Student: A phenylalanine on a strand, with greasy side chains and lysines for neighbours, marks this site on the target, a phage-related protein. The binder is a nanobody, numbered sequentially along its chain.

The target: MAWNIYFFQTARGEKVVKEFIKNLEGKTIGKISHNLDLLKIHGPFLGMPYSKKLTKEISELRIRGREEIRILYTFSKNSIYLLHAFKKKTQKTPKKEIKIAEERKNILDTI

The starting binder: EVQLVESGGGLVQAGGSLRLSCVASGITDPSGYSAWYRQPPGNERDWVATILLGEDFYADSVKGRFTVSRDNAKNTLYLQMNSLEPEDTATYYCWDRRRKIWGQGTLVTVSS

Co-folded model of the target and the binder:
């Protein structure tokens, strides 16, 4: 049982997480792909160290390595949507990043 | 078992084009992760291009010149290489991240 994963698109059609990934090194993109494979397989059951639940609706995919990448995602309409990505600078996910993901989730749910 | 076989390499003059193929045997996930790497003589393997979640991504050195694509019916990953430069000379490998396997490689030589 594999989950479908999609890039969130803004109202203008921008795939904001795709655009973030385009600026990364190939090795990091490979690690993201590996973690996305785990997410496809395990869905809501994926946990630490690969994923952490941040709120009732927002989870964080954790890409470890030389650069630490976080991808915030949600479940909607039986699929997974990648809402927001950023480079980790602190142990706790900044509230600003969570707010961005929550706003994009709201857009996703109304469209 | 799954094997990857690259083909399409050869000698080409600068400014020319080549199309590389990577044929996967066995059961594959066409929507999965697939990538091209290259290893210039005497150097480490460098990432070239990747398909991830149906989107294509490129190293800066090849953007606008190379195009990665997949034919699901043939279990084949392609790399269309246009406007080739001598610096593109390398052995080109495909990589299946999910299965953690490499192909044996195909040599591309770009002469001036």

Tutor: Every structure and binding outcome here is computed, and none is measured. Each variant is built on the best design so far, the reference, and compared with it.

Student: Take Y33E+F57H. Binder Y33, in CDR1, rests against target G30 and S33, and F57, in CDR2, against target K18, I21 and K22. True or false: the pair is predicted to favor binding.

Tutor: False; it is predicted to disfavor binding strongly, and no reliable pose emerges. Giving up large aromatic rings for more polar groups probably costs packing, though either replacement could be responsible.

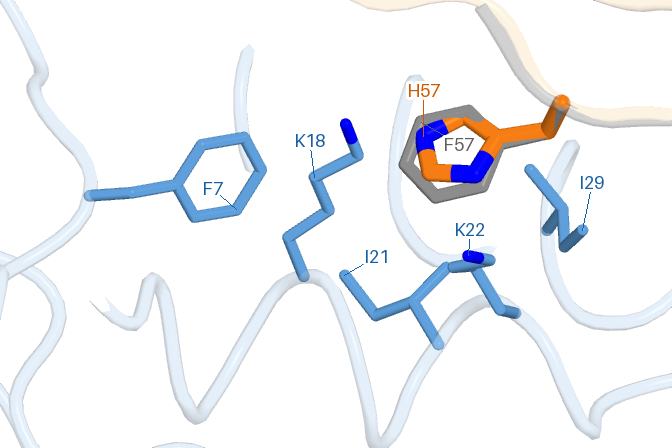
F57H laid onto the earlier pose near target K18, I21 and K22, with the old side chain gray, the new one orange and target residues blue. In every panel, a dashed line is a polar contact in that particular model; the discussion ignores those that don't recur across predictions.

Student: In CDR2, L52 touches target S33, and L53 touches target I5, F7 and L36. Tell me plainly whether L52S+L53M helps or harms.

Tutor: It harms predicted binding greatly, leaving the binder's placement uncertain. Serine may be too small, or flexible methionine may fit the hydrophobic patch less well than branched leucine.

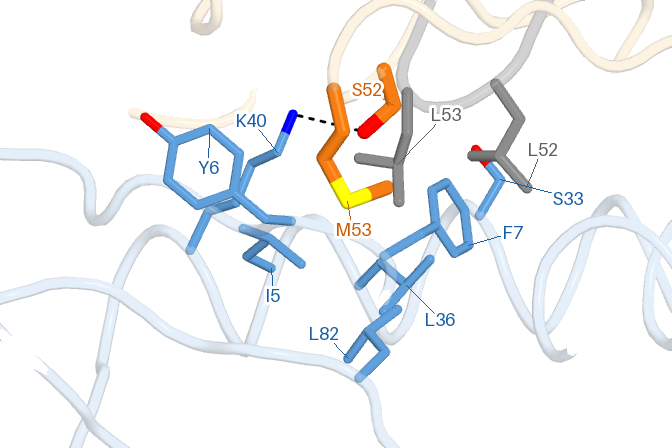
L52S+L53M with target I5, F7, S33 and L36.

Student: E55, in CDR2, lies against target F7 and forms salt bridges with target K15 and K18. R98, in CDR3, grazes target D37. Does E55D+R98A make the binder less effective?

Tutor: Yes, less effective in the prediction. D55 keeps both bridges but stops packing against K15, and A98 has no steady contact. The pose shifts, bringing F57 against target I29 and R97 against target D37, perhaps to accommodate the shorter acid.

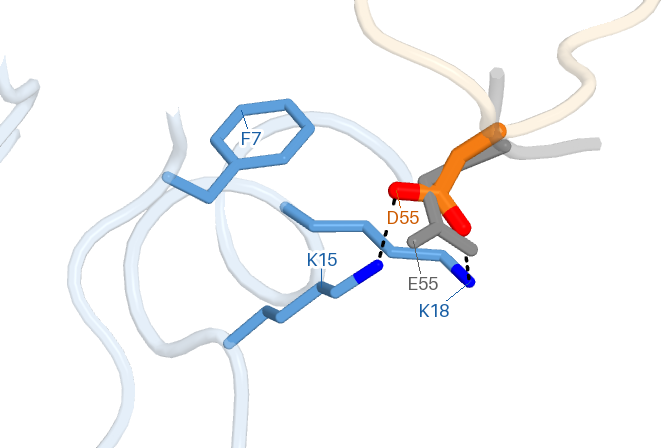
E55D with target F7, K15 and K18.

Student: E55K+F57Y changes that same glutamate and the ring beside target I21. True or false: it should favor binding.

Tutor: False; computed binding is far worse, with no dependable pose. Lysine would plausibly be repelled by target K15 and K18, and the tyrosine's share is unknown.

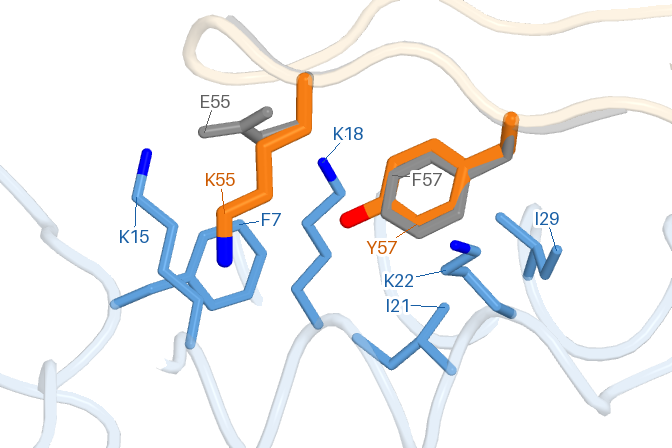
E55K+F57Y laid onto the earlier pose, with target K15, K18, I21 and K22.

Student: L53 sits on the hydrophobic patch, while R97, in CDR3, leans on target H34 and hydrogen-bonds to it. Does L53R+R97S help or harm?

Tutor: It harms modelled binding badly, and no convincing complex forms. A charge among hydrophobic side chains is probably costly, and serine lacks arginine's reach.

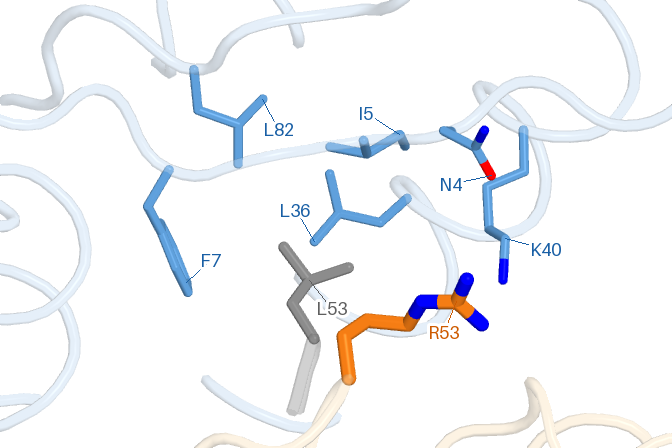
L53R laid onto the earlier pose, with target I5, F7 and L36.

Student: L52H+R98A replaces the leucine against target S33 and the arginine grazing target D37. Is the binder less effective?

Tutor: No, it is predicted to be more effective, and this variant becomes the reference. H52 still rests on S33 and now hydrogen-bonds to both S33 and D37. Elsewhere, binder S31 gains a hydrogen bond to target K40, D56 a salt bridge to target K18, and F57 contact with target I29. Histidine seems suited to this polar stretch of helix, although R98A may contribute.

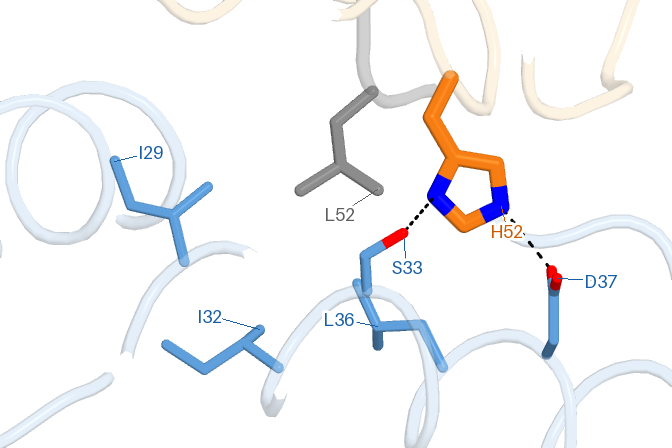
L52H with target S33, L36 and D37.

Student: In CDR1, S31 now bonds to target K40, and Y33 touches target S33. True or false: S31D+Y33F should favor binding.

Tutor: False; predicted binding falls sharply. D31 only brushes target N4 and K40, F33 stays against target S33, and binder R97 loses the hydrogen bond it makes to that serine in the reference. The tyrosine hydroxyl may support the local arrangement, but these contacts hardly explain so large a drop.

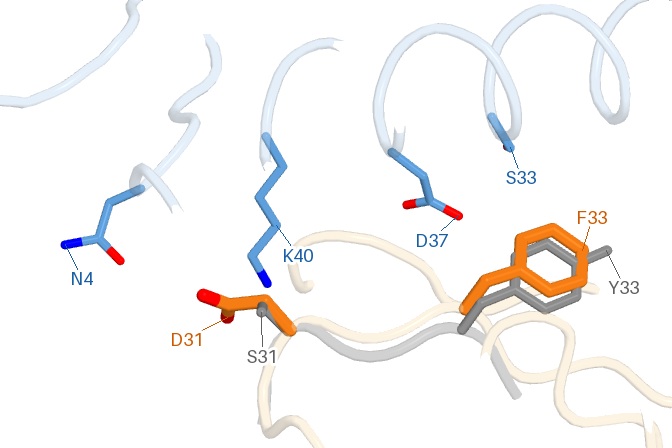
S31D+Y33F with target N4, S33, D37 and K40.

Student: S31L+F57L changes the serine bonded to target K40 and the ring spanning target K18, I21, K22 and I29. Plainly, does it help or harm?

Tutor: It harms expected binding severely, with no trustworthy pose. Leucine's side chain cannot make serine's hydrogen bond, and it may cover the helical surface less well than phenylalanine.

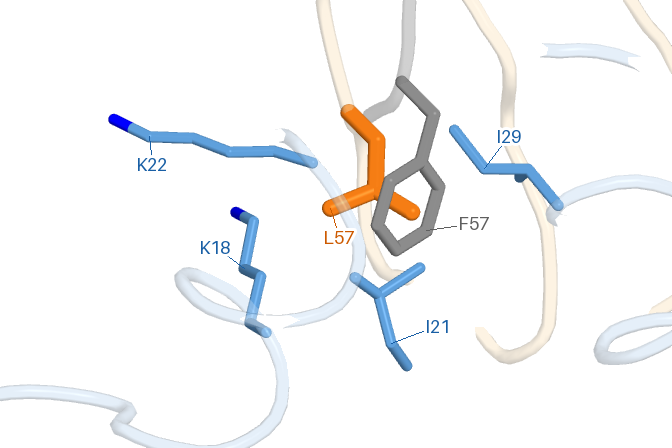
F57L with target K18, I21, K22 and I29.

Student: H52 bonds to target S33 and D37, and D56, also in CDR2, pairs with target K18. Does H52V+D56W make the binder less effective?

Tutor: Yes, by the prediction. V52 only skims target F7, I29, S33 and L36, and W56 finds no lasting partner. Binder D29 and S31 lose their links to target K40, and Y33 leaves target S33. Removing polar anchors in CDR2 may loosen CDR1 too.

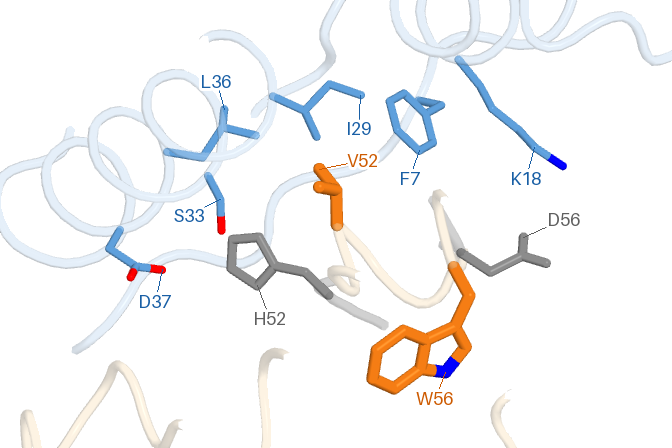
H52V+D56W with target K18, S33, L36 and D37.

Student: F57L+Y58F alters the ring over target I21 and I29 and its CDR2 neighbour, which has no steady target contact. True or false: it should favor binding.

Tutor: False; modelled binding is much poorer, and the pose is unresolved. Both variants containing F57L fare badly, which suggests a need for the ring, though neither tests it alone.

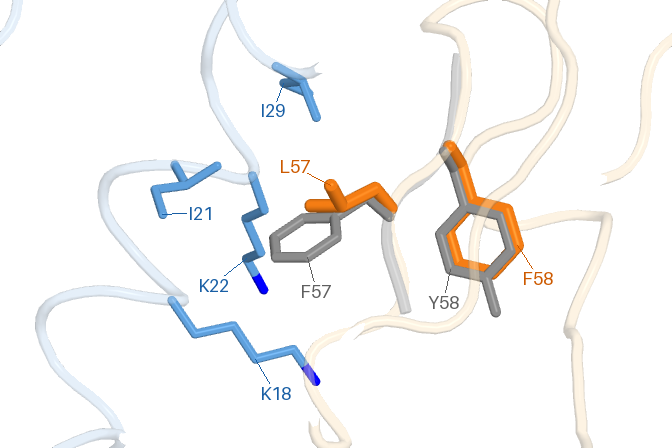
F57L+Y58F laid onto the earlier pose, with target K18, I21, K22 and I29.

Student: Y33 and H52 both touch target S33, with the histidine bonding to it and to target D37. Does Y33F+H52L help or harm?

Tutor: It harms predicted binding. L52 lies against target S33 and L36, F33 has no consistent contact, and D56 loses its bridge to target K18. Greasy contact apparently does not make up for histidine's hydrogen bonds, though Y33F may share the cost.

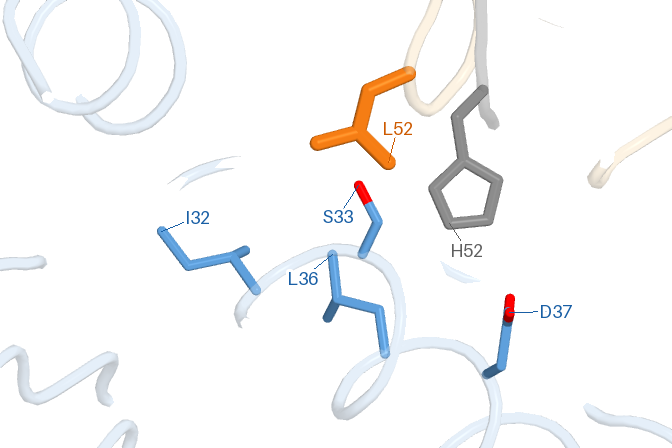
H52L with target I32, S33, L36 and D37.

Student: L53 still meets target I5, F7 and L36. In this reference, R97 hydrogen-bonds to target S33 and forms a salt bridge with target D37. Does L53N+R97D leave the binder less effective?

Tutor: Yes, far less as computed, and without a credible pose. Asparagine is probably too polar for the patch, while aspartate would face the like charge of D37.

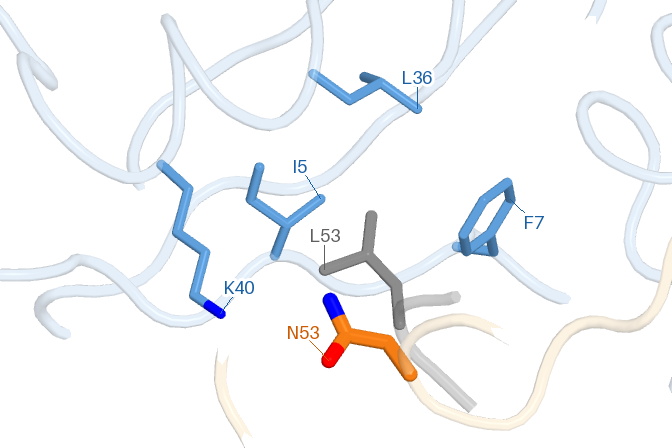
L53N laid onto the earlier pose, with target I5, F7 and L36.

Student: D29S+L53R replaces a CDR1 aspartate paired with target K40, along with that leucine on the patch. True or false: it should favor binding.

Tutor: False; expected binding drops steeply, and the binder has no clear placement. L53R is shared with an earlier large loss, so it is the likelier cause, but removing the salt bridge could add to it.

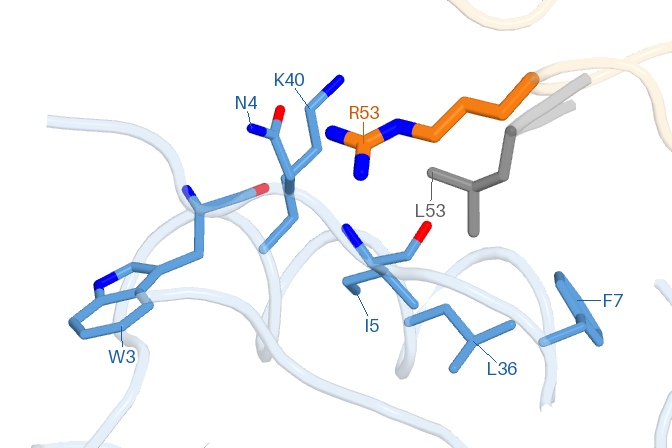
L53R laid onto the earlier pose, with target I5, F7, L36 and K40.

Student: H52L+R97E replaces two residues that each engage target S33 and D37. Tell me plainly whether it helps or harms.

Tutor: It harms computed binding. L52 rests on target S33 and L36, and E97 merely grazes target G30, S33 and H34. Binder D29 and D56 lose their salt bridges, and F57 slips off target I29. Leaving target D37 without these two partners is a likely reason.

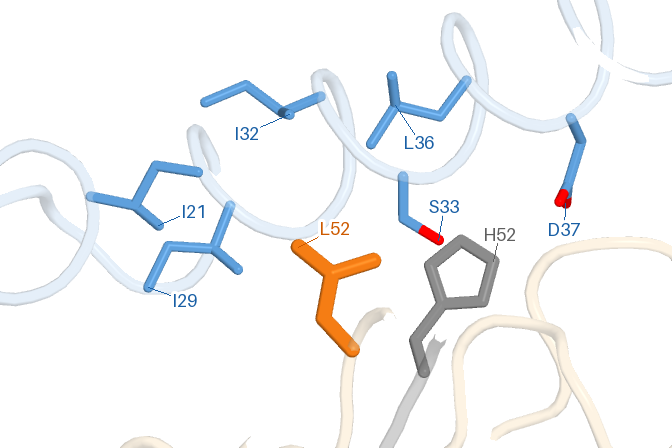
H52L with target I29, S33, L36 and D37.

Student: S31 bonds to target K40, and R97 engages target S33 and D37. Does S31D+R97K make the binder less effective?

Tutor: No, it is modelled as more effective, and both replacements join the reference. D31 lies against K40 and forms a salt bridge with it, while binder D29 gives up its own. K97 keeps the bridge to D37 without the bond to S33. Matching both target charges probably helps, but S31D also appears in a much poorer variant with Y33F, so it cannot take the credit alone.

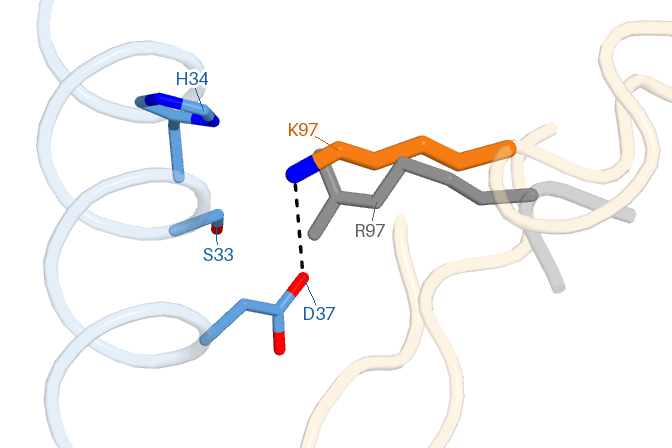
R97K with target S33, H34 and D37.

Student: H52S+D56Q changes the histidine bonded to target S33 and D37 and the aspartate paired with target K18. True or false: it should favor binding.

Tutor: False; predicted binding is far weaker, with no settled pose. Serine is probably too short to reach both of histidine's partners, and neutral glutamine cannot form a salt bridge.

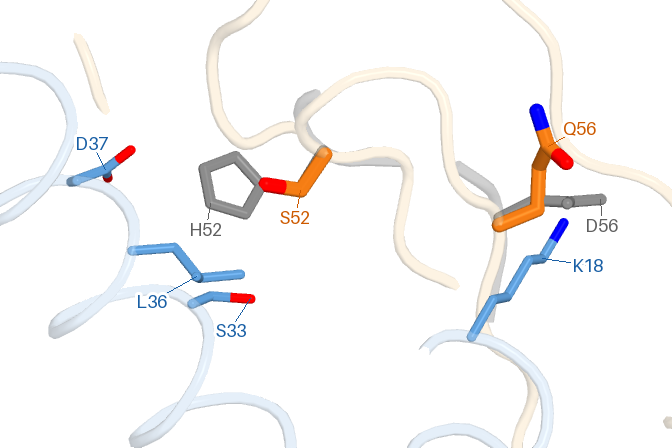
H52S+D56Q laid onto the earlier pose, with target K18, S33 and D37.

Student: H52S+L53F replaces that histidine again, along with the leucine on target I5, F7 and L36. Does it help or harm?

Tutor: It harms modelled binding greatly. S52 bonds to target S33 but not D37, and F53 meets target I5, L36 and K40 but misses F7. Y33 gains contact with target G30 and K97 with target H34, evidently too little to compensate. The ring may fit the patch poorly, and the missing hydrogen bond may matter too.

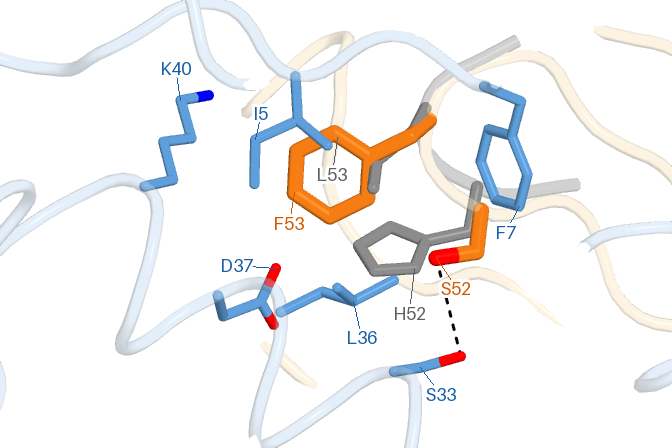
H52S+L53F with target I5, F7, S33, L36 and K40.

Student: Y33 touches target S33, and E55 lies on target F7 while bridging target K15 and K18. Does Y33F+E55L render the binder less effective?

Tutor: Yes, it is expected to bind less well. The pose shifts, putting L55 against target I21 and I29 and bringing F57 onto target G30 and S33, a serine that F33 now only brushes. Framework W47 leaves target G26 and I29, and D29 takes over from D31 at target K40. Losing the glutamate's two bridges probably lets the binder slide, though Y33F may contribute.

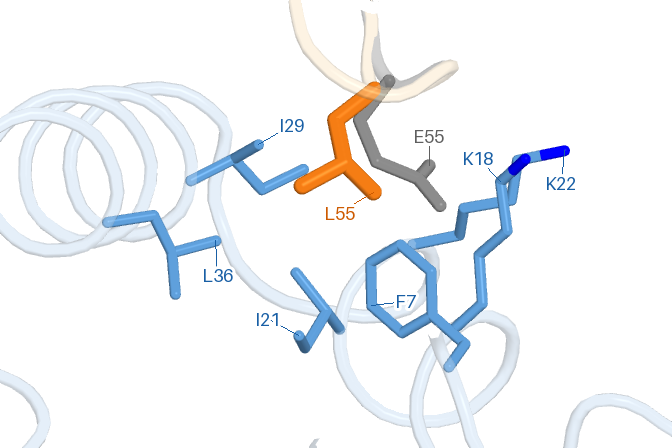
E55L with the old binder laid onto the new pose, near target F7, K18, I21 and I29.

Student: Which design is best overall?

Tutor: The one carrying S31D+L52H+R97K+R98A. It is predicted to bind far better than the start, with moderate confidence in its interface.

Its sequence: EVQLVESGGGLVQAGGSLRLSCVASGITDPDGYSAWYRQPPGNERDWVATIHLGEDFYADSVKGRFTVSRDNAKNTLYLQMNSLEPEDTATYYCWDKARKIWGQGTLVTVSS

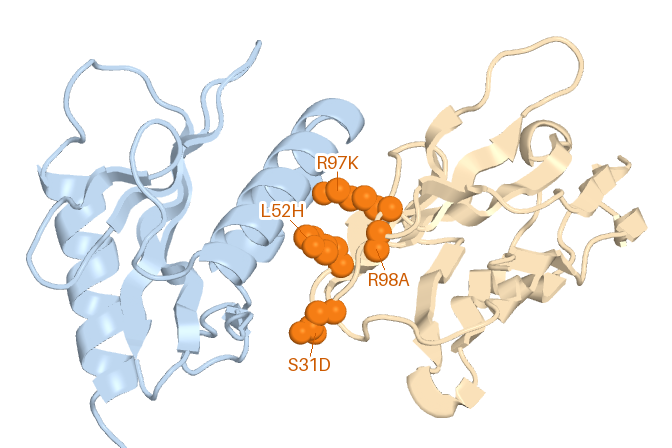
The whole final complex, with the target pale blue, the binder pale orange and the side chains that differ from the start as orange spheres.

Student: So what does this target want from a binder?

Tutor: The predictions favor a hydrophobic core from CDR2, with leucine at 53 on target I5, F7 and L36 and phenylalanine at 57 across target K18, I21, K22 and I29, joined by framework W47 on target G26 and I29. Beside that core they favor histidine at 52, bonding to target S33 and D37, and tyrosine at 33. Around it they favor complementary charges: glutamate at 55 and aspartate at 56 facing the target's K15 and K18 region, aspartate at 31 for target K40, and lysine at 97 for target D37.

They disfavor variants that replace L53, F57 or Y33, even with similar residues, put serine or an aliphatic side chain at 52, shorten or remove the acid at 55, or place an acid at 97. Since the replacements all come in pairs, each preference at a single position remains an inference.